Mutating a nanobody against a ribosomal protein L7/L12 C-terminal domain-containing protein

The target is a ribosomal protein L7/L12 C-terminal domain-containing protein from Flavobacterium.

Target sequence: MANQIKDPIQLQVKQKEMVKIIFDGWEVGMKKIPFVKLLNERASLSLTDAKKLKDRLVDDNEIVEIKVINENLAKEILKEAQKLKVKGKILFD

Starting nanobody, numbered sequentially rather than by an antibody scheme: QLQLVESGGGLVQAGGSMRLSCAASRNISSYSVGWHRQAPGKQRELVAKITPVVIIYADSVKGRFTISRDNTKNTVYLQMNSLKVEDTAVYYCAASPPSGEKEYWGQGTQVTVSS

Modelled complex:
Amino acid sequence: MANQIKDPIQLQVKQKEMVKIIFDGWEVGMKKIPFVKLLNERASLSLTDAKKLKDRLVDDNEIVEIKVINENLAKEILKEAQKLKVKGKILFD
Amino acid sequence: QLQLVESGGGLVQAGGSMRLSCAASRNISSYSVGWHRQAPGKQRELVAKITPVVIIYADSVKGRFTISRDNTKNTVYLQMNSLKVEDTAVYYCAASPPSGEKEYWGQGTQVTVSS
């Protein structure tokens, strides 16, 4: 589908420029509760949804992706997650 | 009090596309809004969620579904592509204010995917 410039295209263009954070692991000593709080506070996910993402990463060993509205916020979230011993990277499209 | 009305559901062939809309009775630009679905005999599951700053998807719909919002119309959309029979369900829109205390739900719209 082409660029939707005339309908809600401004939102669609912004979403295409969103930045992905890939959380692909964790180290011994990971701070699980602070990670849930980080997602709740910085990504505006409910505590329930943030806990589910943490469980997918830690308990199910899944690679967890979130799309973030801009690069600076994505970098901040990743940096804080890494301080909590969560592994991850940012993917630019 | 917030009211949510879903629309856009109906019958579609597998491989097809459909767009759902969730219209809110007031401004929801600061809300987290999600699409959930419930197939017959199954528990309701989150499909996609958009917050003011992030988007997440269930693994089963990644790459096929896109959530978006238009704050000027107080509306959230779910674009569903490459539909599969297993996507057949009642789809519900749910929205929560930033405090997260209360979740508002629409009455749902049926999506049926035929082969």

All structures and binding outcomes here are computed predictions, not laboratory measurements.

1. Does P98→K, in the binder's CDR3, damage the interface? Prediction: Yes, binding likely suffers. P98 has no lasting contact with the target, and with lysine there the nanobody cannot be placed reliably, so the contacts do not explain the loss. The starting design remains the baseline, meaning the best design so far.

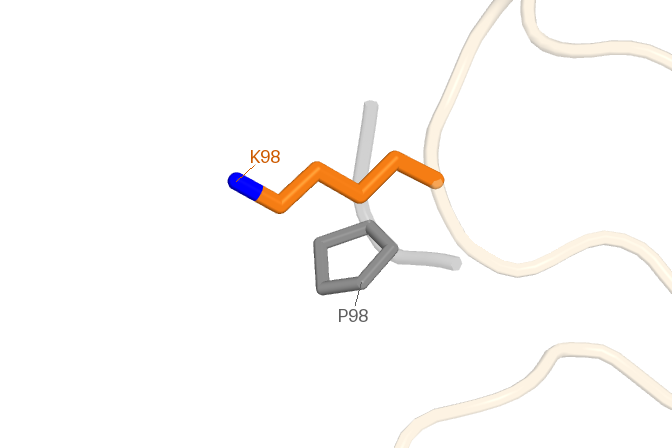
P98→K, with the old side chain gray and the new one orange; target residues are blue in close-ups, but none is near enough to appear here. The close-ups each come from a single predicted structure, whose polar contacts are dashed; a bond that most other predictions lack is treated as absent in the text.

2. Is binding tighter or looser after S32→I in CDR1? Prediction: Much looser. Binder S32 hydrogen-bonds to the backbone of target S44, whereas the mutant has no dependable binding position. Isoleucine lacks the hydroxyl for that bond and adds branched bulk, and either could account for the loss. Serine stays.

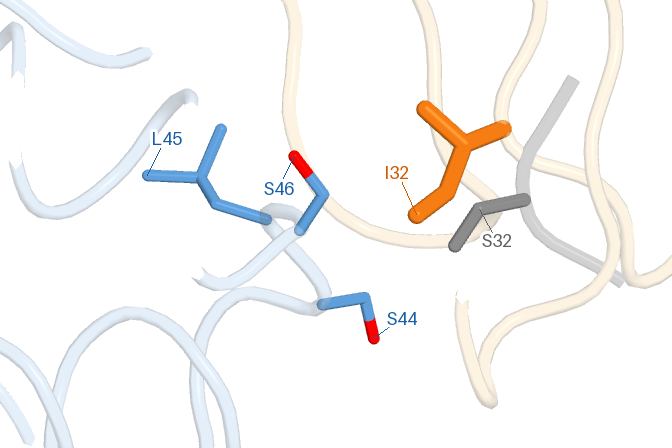
S32→I beside target S44, L45 and S46.

3. Following K49→N in CDR2, how does the binder compare with the baseline? Prediction: It binds far better. Binder K49 lies against target D49 and forms a salt bridge with it, while the shorter, neutral asparagine only grazes target L45 and D49. Binder S32 also loses its hydrogen bond to target S44, and binder E103 comes near the like charge of target D49. These changes look unfavorable and do not explain the gain, though the long lysine may have hindered the fit of its neighbors. K49→N enters the baseline.

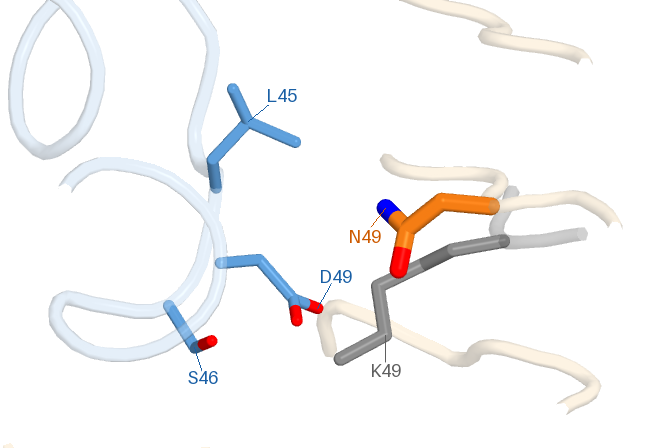
K49→N with target L45, S46 and D49.

4. How does the CDR1 mutant S32→L bind relative to the baseline? Prediction: Far more weakly. Binder S32 now rests against target L45, which might seem a good partner for another leucine, yet the mutant settles into no clear arrangement on the target. Since isoleucine also fares badly, a shortage of room is a reasonable inference. The mutation is dropped.

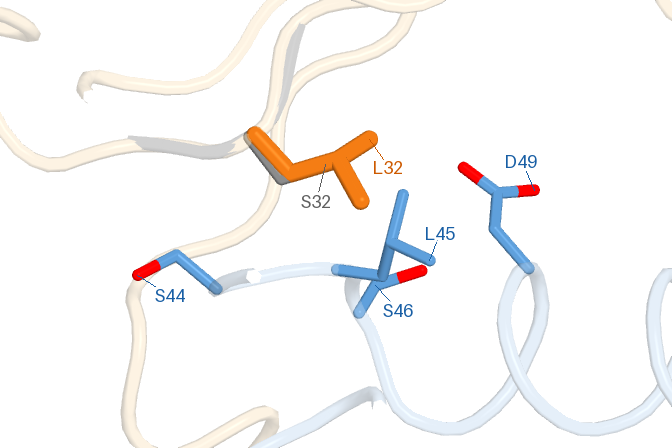
S32→L laid onto the baseline's pose, with target S44, L45, S46 and D49.

5. Do S96→E and K102→S, together in CDR3, harm the interface? Prediction: Yes, binding likely weakens. Binder S96 only brushes target S46, and glutamate makes fuller contact with it. Binder position 102 has no steady partner before or after, and binder E103 is no longer close to target D49. Nothing in these contacts accounts for the loss. Both mutations make the loop more negative, which may matter, but their effects cannot be separated. Neither is kept.

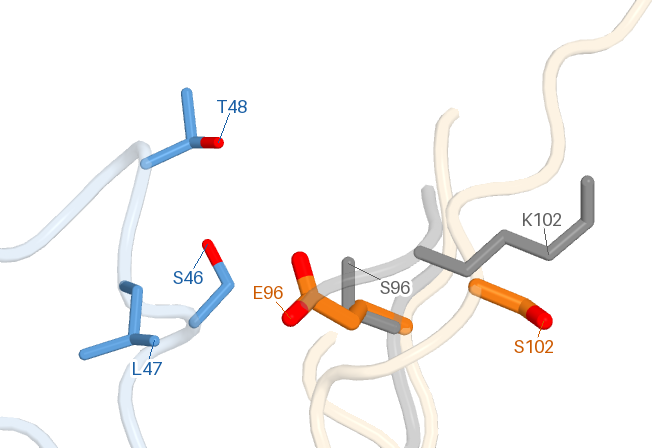
S96→E and K102→S, with target S46, L47 and T48.

6. Tighter or looser when the CDR3 mutation P98→K is made on the baseline carrying N49? Prediction: Tighter. Where proline has no stable contact, K98 hydrogen-bonds through its backbone to target N40, bonds to the backbone of target E41, and lies against target E41 and S44. Binder S32 also gains contact with target S46 and a hydrogen bond to target D49. Lysine's reach and freer backbone may let the loop meet the target. The same mutation loses in mutant 1, so its benefit appears to depend on binder position 49. P98→K is carried forward.

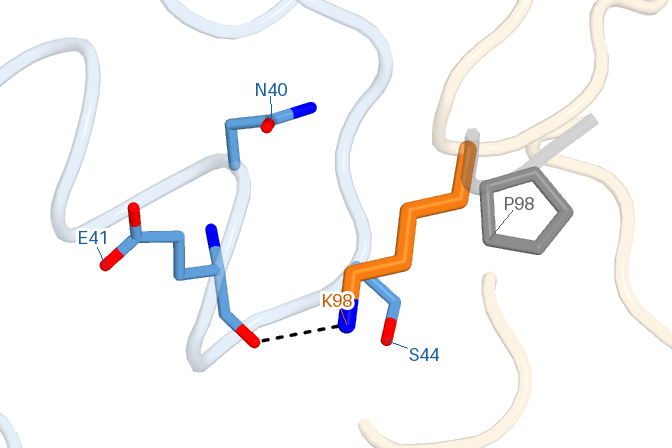
P98→K with target N40, E41 and S44.

7. With V53→T in CDR2, how does the binder measure up to the baseline? Prediction: It binds comparably. Binder V53 contacts target A43, I69 and L73 and shares a backbone hydrogen bond with I69. Threonine, similar in shape, keeps that bond and the I69 and L73 contacts, and adds hydrogen bonds to the backbone of target R42 and A43. Binder P52 gains contact with target S44, binder V54 meets target L45, and binder E103 forms a salt bridge with target K52. The cost of taking a hydroxyl out of water may offset these additions. The baseline is unchanged.

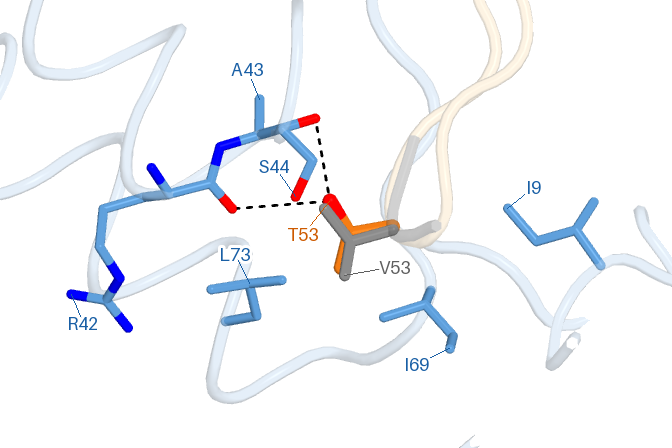
V53→T among target I9, R42, A43, S44, I69 and L73.

8. How does a mutant with T51→G in CDR2 and S96→G in CDR3 bind compared with the baseline? Prediction: Much more weakly. Binder T51 hydrogen-bonds to the backbone of target A43 and sits against target S44 and L45, while binder S96 hydrogen-bonds to target S46. With two glycines, no trustworthy complex emerges. Losing both hydroxyls and loosening both loops is a plausible cause, though neither mutation can be blamed alone. Both are discarded.

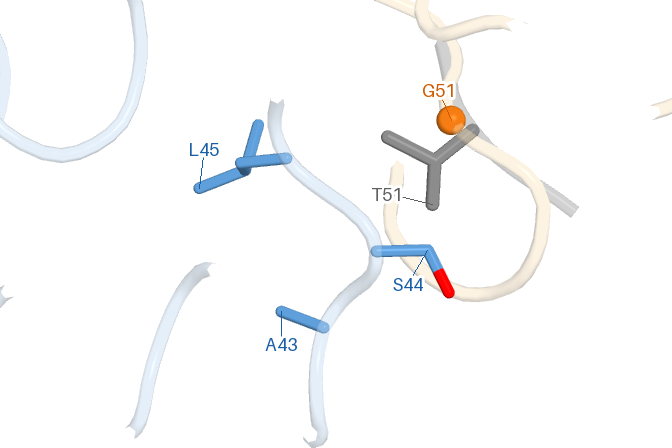
T51→G laid onto the baseline's pose, with target A43, S44 and L45.

9. Do V53→L in CDR2 and E101→D in CDR3 damage the interface? Prediction: No, they likely benefit binding. Leucine keeps valine's contacts with target A43, I69 and L73, including the backbone bond to I69, and also reaches target S44. Binder D101 skims target T48, where E101 has no regular partner. Binder V54 gains target L45 and binder E103 forms a salt bridge with target K52, although binder K98 lets go of target E41. Leucine may fill this largely nonpolar patch better, but the credit belongs to the pair. Both join the baseline.

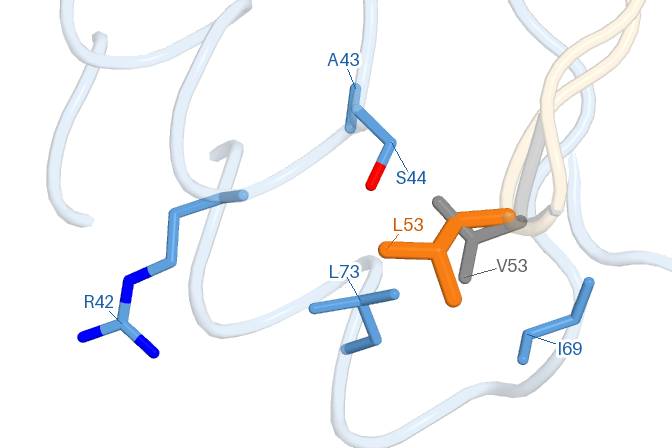
V53→L with target R42, A43, S44, I69 and L73.

10. Is binding tighter or looser after L53→V in CDR2 and S96→D in CDR3? Prediction: Much looser. Valine gives up target S44 while retaining leucine's other contacts. Aspartate presses against target S46, where serine only brushes target S46 and T48. Binder K98 also loses target S44, though binder N49 gains a hydrogen bond to target D49. Reduced packing around S44 and a carboxylate partly shielded from water could both contribute. The baseline stands.

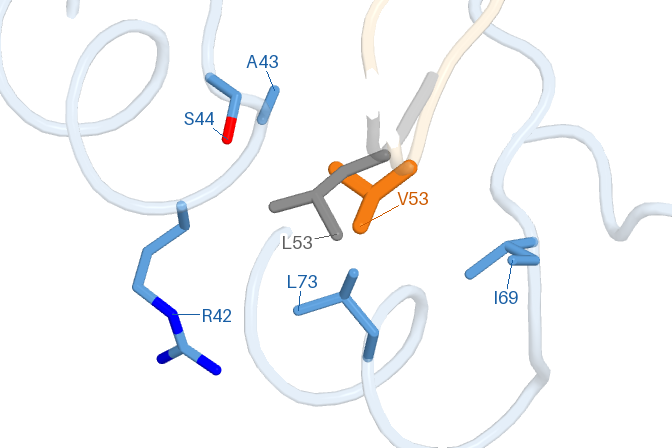
L53→V with target R42, A43, S44, I69 and L73.

11. Following V54→K in CDR2, how does the binder compare with the baseline? Prediction: It binds far worse. Binder V54 nestles among target A43, L45 and V68, all nonpolar, and the lysine mutant has no well-defined place on the target. Burying a long, charged side chain among these residues is probably too costly. Valine stays.

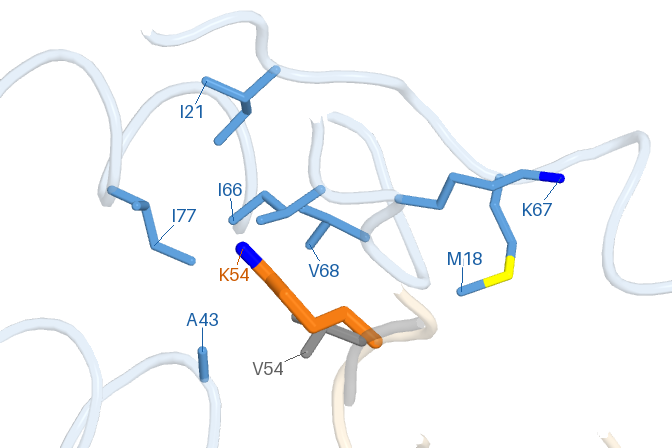
V54→K laid onto the baseline's pose, with target M18, I21, A43, I66, K67, V68 and I77.

12. How does a mutant with S32→D in CDR1 and N49→F in CDR2 bind relative to the baseline? Prediction: Far more weakly. Binder S32 touches target L45 and S46 and hydrogen-bonds to target D49. Aspartate keeps the packing and adds hydrogen bonds to S46, but trades the bond to D49 for a close approach of two negative charges. Phenylalanine leans on target L45 and D49, which asparagine hardly reaches. Binder P52 gains target S44, and binder I56 loses target L45. Repulsion, renewed bulk at binder position 49, or both may outweigh the added contacts. Neither mutation is kept.

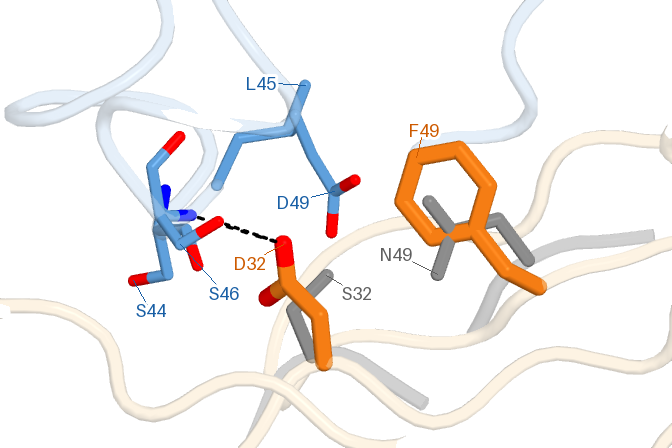
S32→D and N49→F, with target S44, L45, S46 and D49.

13. Does combining L53→V in CDR2 with P97→D in CDR3 hurt the interface? Prediction: Yes, binding likely suffers. Valine again loses target S44, while binder position 97 only grazes target S46 as either residue. Binder S96 gains a hydrogen bond to target S46, binder K98 shifts its packing from target S44 to E41, and binder E103 loses its salt bridge with target K52. The lost packing and bridge may be responsible, as may removing proline's constraint on the loop. Both mutations are set aside.

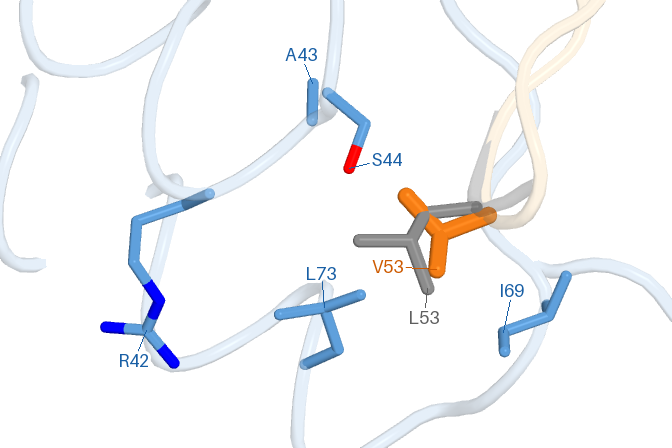
L53→V beside target R42, A43, S44, I69 and L73.

14. Tighter or looser after V54→D in CDR2? Prediction: Much looser. Valine's contacts with target A43, L45 and V68 give way to a complex too uncertain to interpret. Aspartate is much shorter than lysine and opposite in charge, yet fares similarly, which suggests that this nonpolar site resists charge of either sign. The baseline keeps V54.

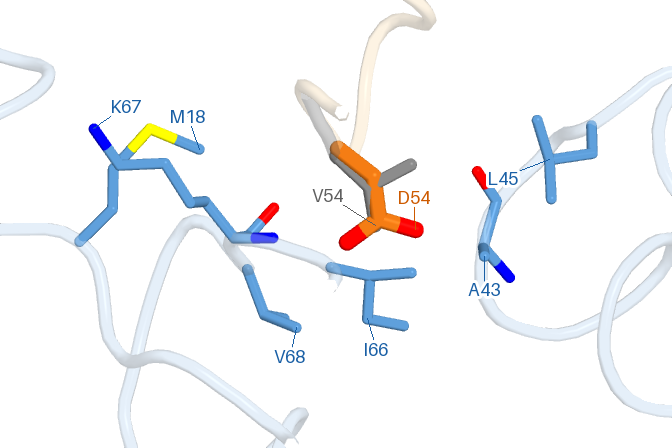
V54→D laid onto the baseline's pose, with target M18, A43, L45, I66, K67 and V68.

15. With S32→L made in CDR1 of the present baseline, how does binding compare? Prediction: It is far worse. Binder S32 fits against target L45 and S46 and hydrogen-bonds to target D49, while the leucine mutant again cannot be positioned with any certainty. The mutations adopted since mutant 4 do not rescue it, consistent with a site suited to a small polar residue. Serine is retained.

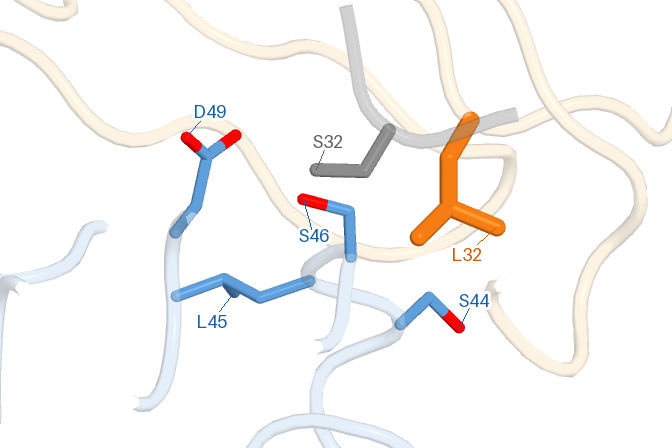
S32→L with target S44, L45, S46 and D49.

16. How does a mutant with L53→V in CDR2 and S96→E in CDR3 bind compared with the baseline? Prediction: More weakly. Valine loses target S44, while glutamate replaces serine's light touch on target S46 and T48 with packing and a hydrogen bond to S46. Binder N49 gains a hydrogen bond to target D49, but binder E103 loses its bridge to target K52. Only binder position 96 distinguishes this from mutant 10, so glutamate seems better tolerated there than aspartate, perhaps because its length permits the bond to S46. Neither mutation is adopted.

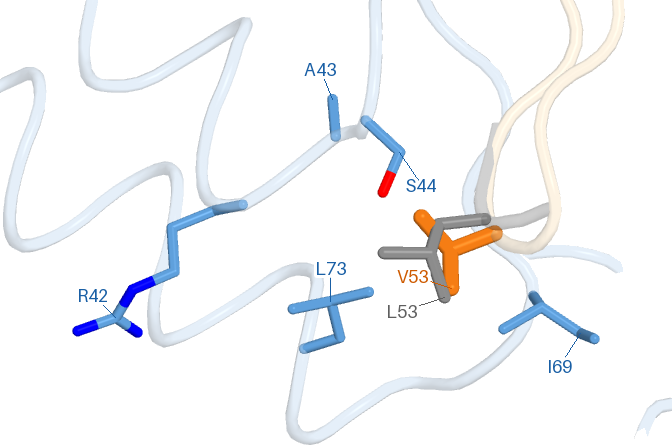
L53→V among target R42, A43, S44, I69 and L73.

17. Does V54→L in CDR2 impair the interface? Prediction: Yes, binding likely weakens. Leucine preserves valine's contacts with target A43, L45 and V68 and adds target I66, so no lost contact explains the result. Shape may matter: valine is smaller, and its branching near the backbone suits an extended chain running alongside a target strand. The baseline is unchanged.

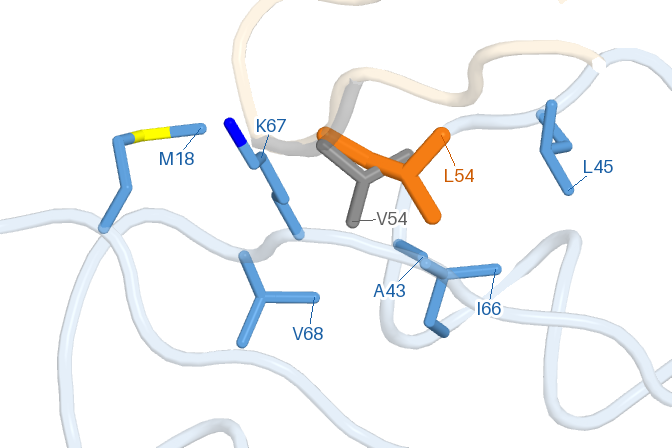
V54→L with target M18, A43, L45, I66, K67 and V68.

18. Is binding tighter or looser after V54→M in CDR2? Prediction: Much looser. Methionine also adds target I66 to valine's contacts with target A43, L45 and V68, and binder N49 gains a hydrogen bond to target D49. Again the contacts alone do not explain the loss. A long, flexible side chain may be costly to fit where compact valine sits comfortably. The mutation is dropped.

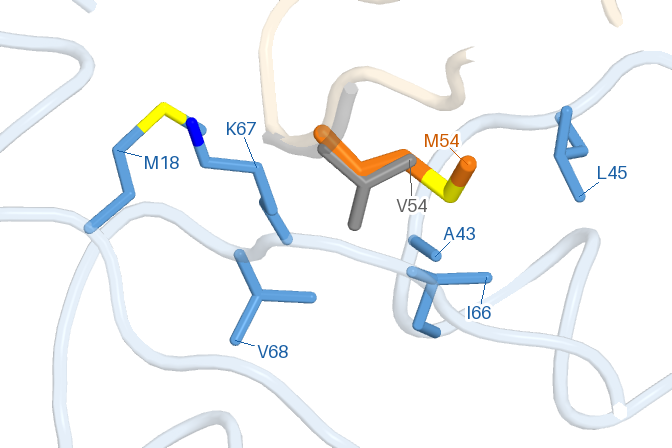
V54→M with target M18, A43, L45, I66, K67 and V68.

The best design overall is mutant 9, which carries K49→N, V53→L, P98→K and E101→D. It is predicted to bind far better than the starting nanobody, and its interface is modelled with confidence.

Final sequence: QLQLVESGGGLVQAGGSMRLSCAASRNISSYSVGWHRQAPGKQRELVANITPLVIIYADSVKGRFTISRDNTKNTVYLQMNSLKVEDTAVYYCAASPKSGDKEYWGQGTQVTVSS

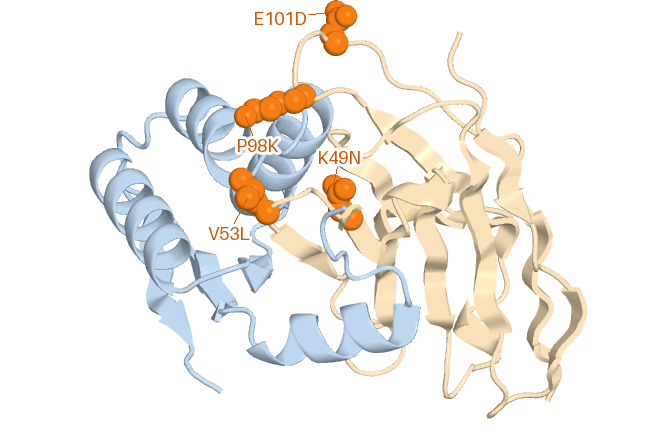
The whole final complex, with the target pale blue, the binder pale orange and the side chains that differ from the start as orange spheres.

The predictions favor an interface centered on the binder's CDR2. Binder L53 and I55 make backbone hydrogen bonds with target I69 and K67, respectively, while binder L53, V54, I55 and I56 cover a nonpolar surface that includes target M18, A43, L45, I66, V68, I69 and L73. Binder position 54 favors compact valine over every replacement tried. Position 53 accepts valine or threonine about equally and may prefer leucine, although that change is never tested alone. Binder T51 supplies a hydroxyl for the backbone of target A43.

Around this core, the predictions favor small, polar serine at binder position 32, facing target L45, S46 and D49, and asparagine over lysine at binder position 49. With that asparagine present, lysine is favored at binder position 98, near target N40 and S44. Other modelled contacts are untested by mutation: binder E103 and K62 form salt bridges with target K52 and E65, respectively, binder Y57 and I67 hydrogen-bond to target Q15, and binder S68 and Y77 rest on target P8.

The predictions argue against bulky side chains at binder position 32 and charged or longer ones at 54. Less certainly, because these mutations come in pairs, they also disfavor acidic residues at 32, 96 and 97, phenylalanine at 49, and glycines at 51 and 96. Side chains that fit their sites appear to count for more in predicted binding than added contacts do.